Researcher: The target is a phosphotyrosine protein phosphatase I domain-containing protein from Veillonella montpellierensis, possibly a single domain of it: MNILFVCSDNTYQSPIVAAITESILTESSIDLVVDSAGLFCANGAKVKGKVIELMQSMGFDLSTHRSKPLSVGLMNEADLVIAMTETDKRVLLRQFIFMANKIKTICEWAGTENAEECMASIDRVAKKDIETLQKLIAKAITNMKPLR

The starting design is a 93-residue minibinder: SEERLREMARIKKEILKKAKKLRRMVKRVRKAGDGAKLSDIEAAYAGLEQNLRLVYNFRGLEGFDESDPEVEEVYAFLKRAFPFLLEAIEARQ

What does the site look like?

Modeller: Target loops supply Ser8, Asp9, Phe40 and Lys48, and target helices supply Gly49, Thr87, Arg90, Val91 and Arg94. The binder meets them with its second and third helices and the loop between. All structures and outcomes here are computed rather than measured, so real binding may differ.

Researcher: Call the best design so far the template. What does G60A do?

Modeller: Binder Gly60, in helix 2, only grazes target Ala45. With alanine, predicted affinity rises sharply, and this variant becomes the template. Ala60 lightly touches target Ala42 and Ala45, which hardly explains so large a gain. Alanine may steady the helix better than flexible glycine.

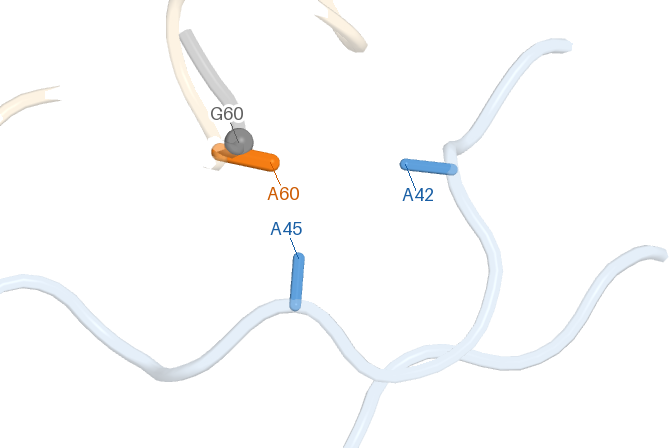
G60A beside target Ala42 and Ala45, with the old side chain gray, the new one orange and target residues blue. These views use one predicted model apiece and draw its polar contacts as dashes; only those that persist from model to model count as bonds in the text.

Researcher: And E49K with F64W?

Modeller: Binder Glu49, in helix 2, rests on target Phe40, while the loop's Phe64 lies against target Gly49, Lys50 and Glu53. The modelled interaction gets weaker, so the template stays. Lys49 still meets Phe40, but Trp64 loses Lys50, and binder Tyr45 comes off target Arg94. Either the charge reversal or the larger ring could be responsible.

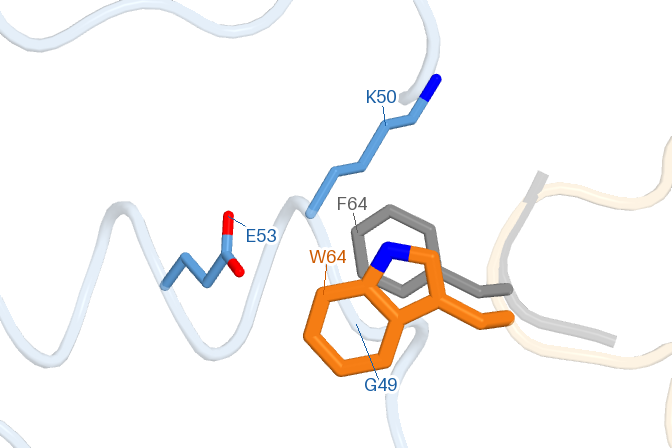
F64W with target Gly49, Lys50 and Glu53.

Researcher: What about E42N and R59E?

Modeller: Both sit in helix 2. In this template, Glu42 just brushes target Arg94, and Arg59 target Lys48. The pair is disfavored by the calculation and dropped. Asn42 remains marginal and Glu59 gains a backbone hydrogen bond to Lys48, so the contacts do not explain the decline.

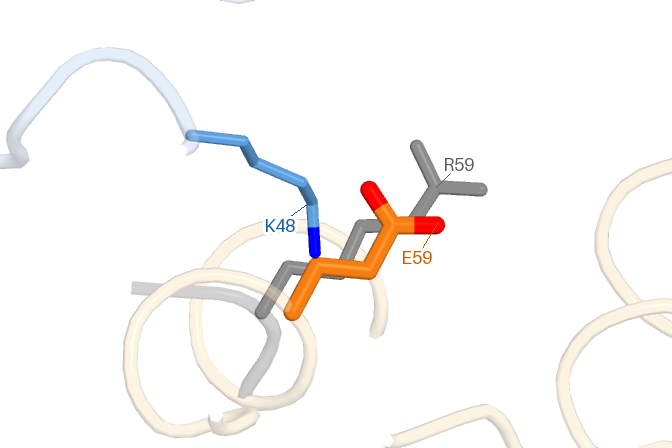
R59E with target Lys48.

Researcher: How does Y56D with N57Q fare?

Modeller: In helix 2, Tyr56 hydrogen-bonds to target Ser8 and nestles against Ser8, Asp9 and Phe40, while Asn57 skims target Ala42. Predicted affinity falls steeply, and neither change is kept. The variant cannot be placed reliably on the target. Aspartate probably cannot fill the ring's space and may repel Asp9, though the changes are not separated here.

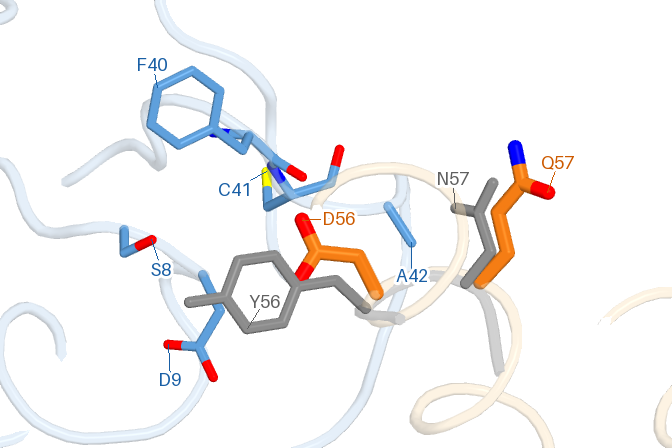
Y56D and N57Q laid onto the template's pose, with target Ser8, Asp9, Phe40, Cys41 and Ala42.

Researcher: And Y45W with I89Q?

Modeller: Binder Tyr45, in helix 2, and Ile89, in helix 3, both lean on target Arg94. The modelled interface deteriorates badly, so the template stands. No trustworthy binding arrangement emerges. Tryptophan may crowd the arginine, or glutamine may remove nonpolar packing that this template relies on.

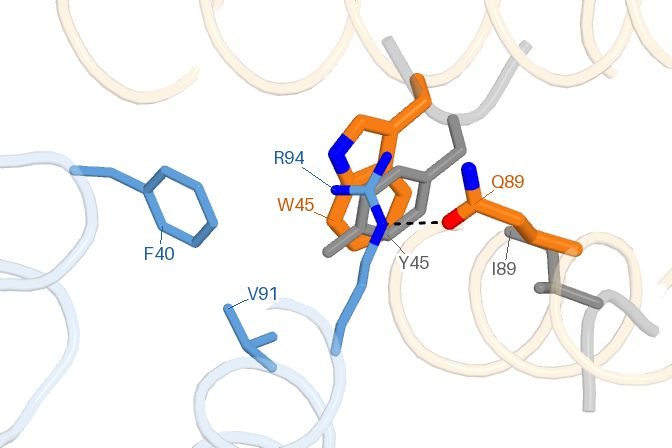
Y45W and I89Q with target Phe40, Val91 and Arg94.

Researcher: What happens with R59L and I89N?

Modeller: Binder Arg59 has a glancing contact with target Lys48, and Ile89 sits against target Arg94. This pair is predicted to weaken binding greatly and is set aside. Again the binder's placement is uncertain. Both this variant and the previous one put an amide at 89, which casts suspicion on that substitution without isolating it.

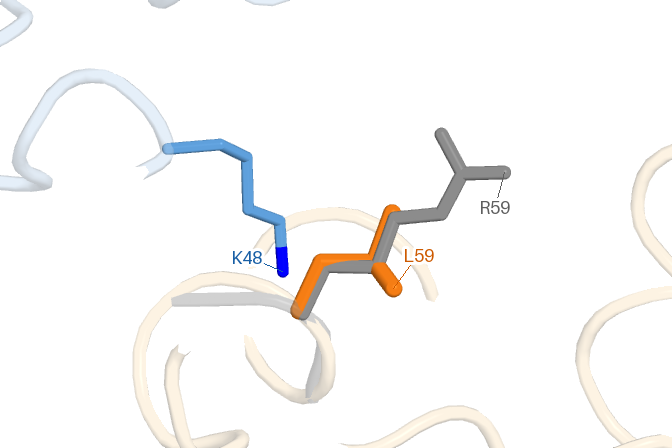
R59L laid onto the template's pose, with target Lys48.

Researcher: What about F64D with E87T?

Modeller: Binder Phe64 covers target Gly49, Lys50 and Glu53, while Glu87, in helix 3, has no lasting target contact. The modelled interaction gets stronger, and both changes join Ala60 in the template. Asp64 hydrogen-bonds to the backbone of Gly49, and binder Thr87 to target Arg90. Binder Glu62 trades its salt bridge with target Lys48 for a backbone hydrogen bond. The new polar contacts plausibly outweigh the lost ring, but neither change can take sole credit.

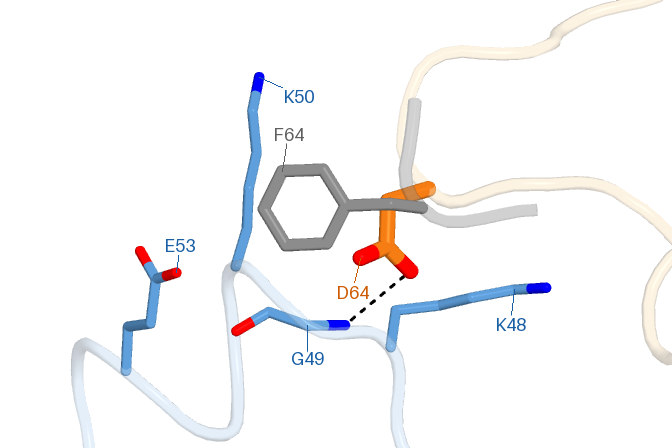
F64D with target Lys48, Gly49, Lys50 and Glu53.

Researcher: And N57Q with F82Q?

Modeller: Binder Asn57 grazes target Ala42, and Phe82, in helix 3, presses on target Phe40, Thr87 and Val91. Predicted affinity rises, and both changes are carried forward. Gln57 still only grazes Ala42, and Gln82 keeps just target Thr87. Binder Tyr56 now reaches target Cys41, binder Gly63 takes over backbone hydrogen bonding to target Lys48 from Arg59 and Glu62, and binder Ile89 no longer packs against target Arg94. The binder may be settling differently. Since Gln57 is accommodated here, Y56D looks the likelier cause of that earlier loss.

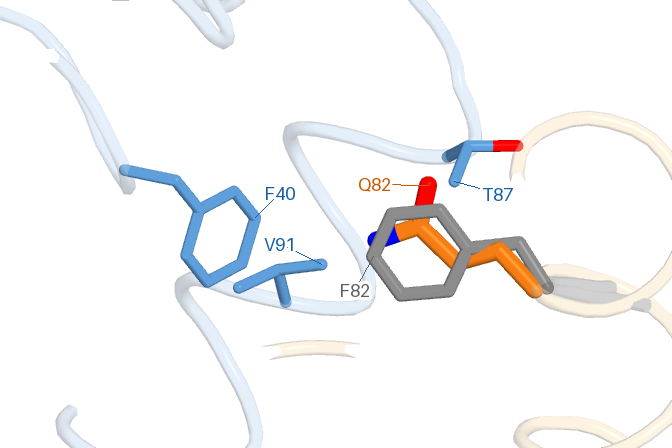
F82Q with target Phe40, Thr87 and Val91.

Researcher: What do K17R and N51I do?

Modeller: Neither Lys17, in helix 1, nor Asn51, in helix 2, steadily touches the target. Predicted affinity is essentially unchanged, and the template stays. The replacements make no steady contact either, which probably explains it.

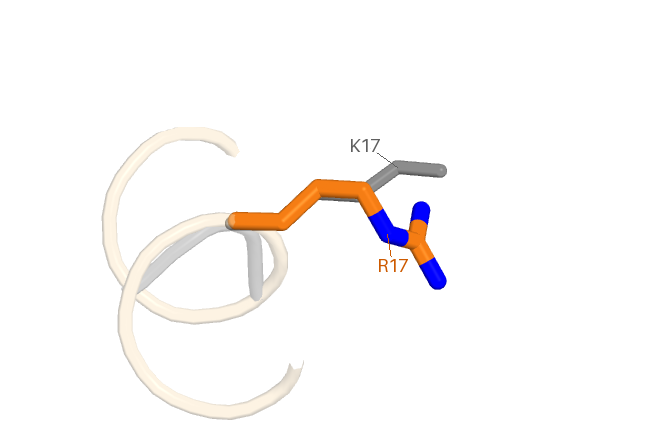
K17R, with no target residue near enough to draw.

Researcher: And K21R with T87D?

Modeller: Binder Lys21, in helix 1, has no regular partner on the target, and binder Thr87 hydrogen-bonds to target Arg90. The calculation shows no real preference, so neither change is adopted. Arg21 stays unengaged. Asp87 forms a salt bridge with Arg90, but binder Pro83 loses its backbone hydrogen bond to that arginine, and binder Leu86 leaves target Arg94. Gains and losses may cancel.

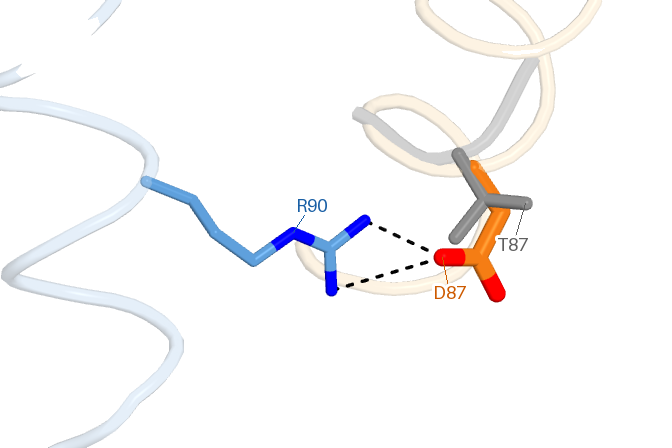
T87D with target Arg90.

Researcher: What about Y45L alone?

Modeller: Binder Tyr45 lies against target Arg94. The modelled interaction holds about level, and the template keeps tyrosine. Leucine also packs there, although binder Glu42 loses its salt bridge with Arg94. The aromatic ring appears dispensable.

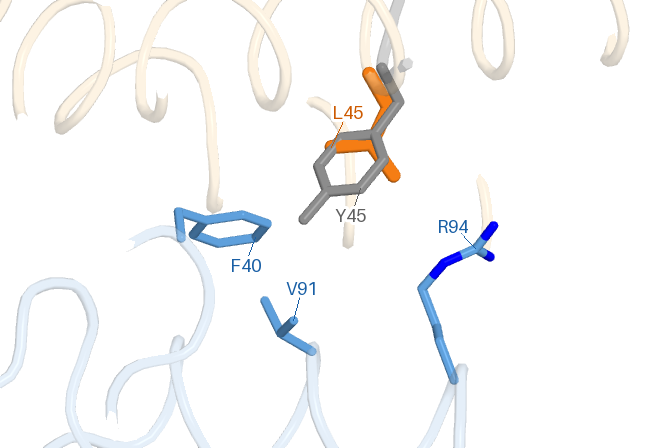
Y45L with target Phe40, Val91 and Arg94.

Researcher: How about E42Q with E73N?

Modeller: Binder Glu42 forms that salt bridge with target Arg94, while Glu73, in helix 3, makes no persistent target contact. Predicted binding hardly moves, leaving the template in place. Neither new residue engages the target steadily, suggesting the bridge adds little, as is common for ion pairs exposed to water.

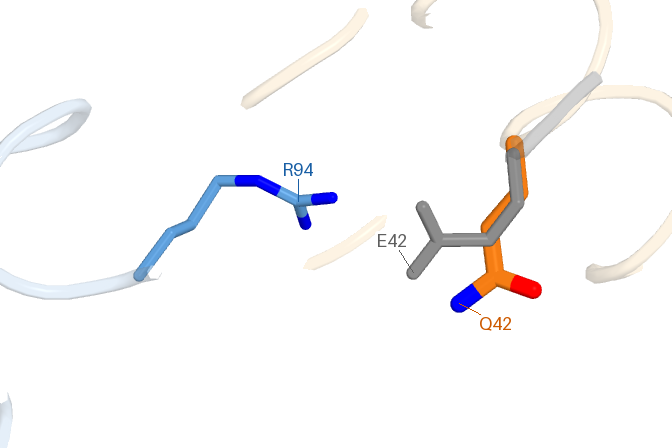
E42Q with target Arg94.

Researcher: And E42Y with L86E?

Modeller: Binder Glu42 pairs with target Arg94, and Leu86, in helix 3, rests on target Arg90 and Arg94. The modelled interface deteriorates, and the variant is dropped. Tyr42 finds no steady partner. Glu86 still touches Arg90 and forms a salt bridge with Arg94, which also gains a hydrogen bond from binder Tyr45 and a salt bridge from binder Glu49. Binder Ala60 settles against target Ala45. However, binder Pro83 and Thr87 lose their hydrogen bonds to Arg90, and these may matter more than the additions.

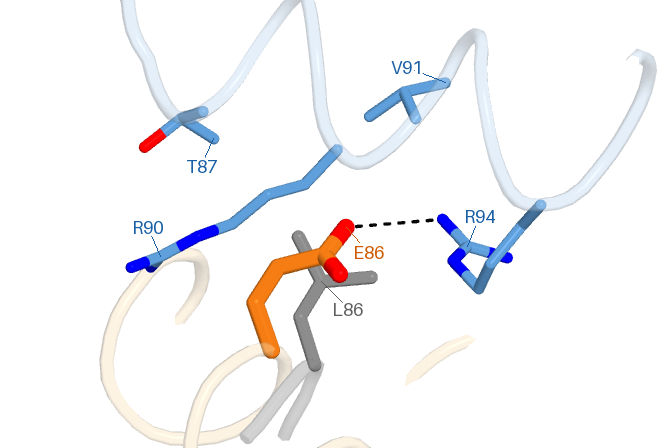
L86E with target Thr87, Arg90, Val91 and Arg94.

Researcher: What comes of E49S with K79L?

Modeller: Binder Glu49 lies on target Phe40, and Lys79, in helix 3, just reaches target Ser8. Predicted affinity stays about the same, so the template is retained. Ser49 still meets Phe40, Leu79 has no steady contact, and binder Ile89 regains its packing with target Arg94. Position 49 apparently does not need a negative charge.

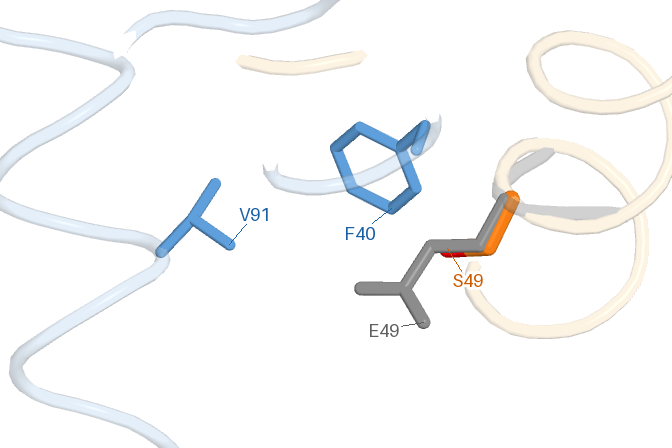
E49S with target Phe40 and Val91.

Researcher: And Y45V with I89T?

Modeller: Binder Tyr45 leans on target Arg94, which Ile89 only brushes in this template. The pair is neither favored nor disfavored by the calculation and is not kept. Both new residues merely skim Arg94, and binder Glu42 loses its salt bridge. This is far milder than Y45W with I89Q, perhaps because smaller residues avoid crowding, or because this template depends less on Ile89.

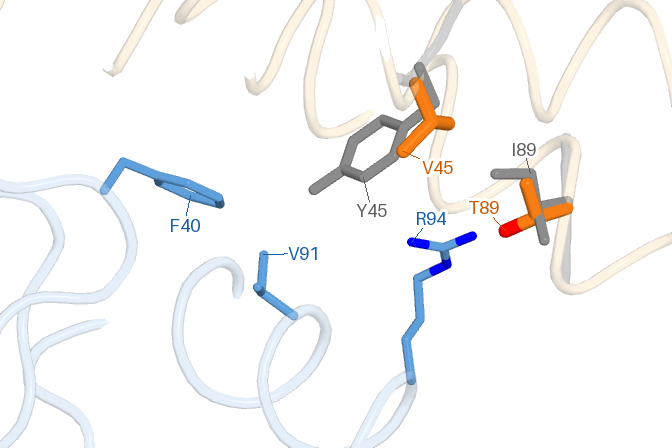
Y45V and I89T with target Phe40, Val91 and Arg94.

Researcher: Which design ranks highest overall?

Modeller: The one carrying N57Q, G60A, F64D, F82Q and E87T. Its interface is confidently modelled, and it is predicted to bind far more strongly than the start: SEERLREMARIKKEILKKAKKLRRMVKRVRKAGDGAKLSDIEAAYAGLEQNLRLVYQFRALEGDDESDPEVEEVYAFLKRAQPFLLTAIEARQ

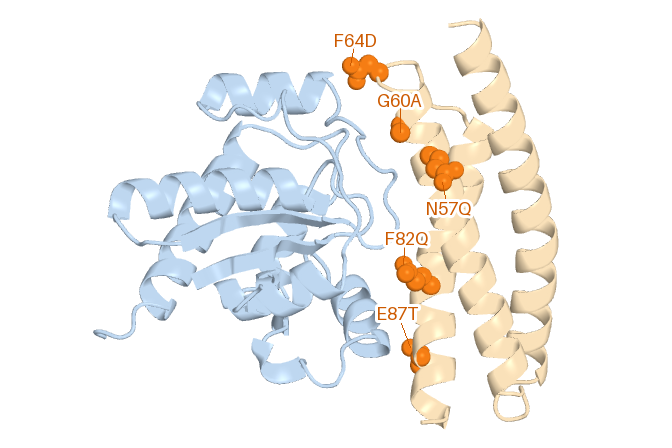
The whole final complex, with the target pale blue, the binder pale orange and side chains that differ from the start as orange spheres.

Researcher: What does this target want from a binder?

Modeller: The predictions favor binder Tyr56 against target Ser8, Asp9, Phe40 and Cys41, with binder residues 49, 52 and 53 packed around Phe40. Alanine over glycine at binder position 60 is the one gain traced to a single change. In the binder's loop, they favor Gly63 and a small polar Asp64, hydrogen-bonding to target Lys48 and Gly49. In helix 3, they favor polar Gln82 on target Thr87, nonpolar Leu86 across both target arginines, and target Arg90 held by hydrogen bonds from binder Pro83 and Thr87 and a salt bridge from binder Glu90.

The binder's salt bridge at 42 and ring at 45 look optional. On the evidence of paired changes only, the predictions argue most strongly against Y56D, Y45W with I89Q, and R59L with I89N. They also disfavor E49K with F64W, E42N with R59E, and giving up hydrogen bonds to target Arg90 for extra salt bridges to Arg94.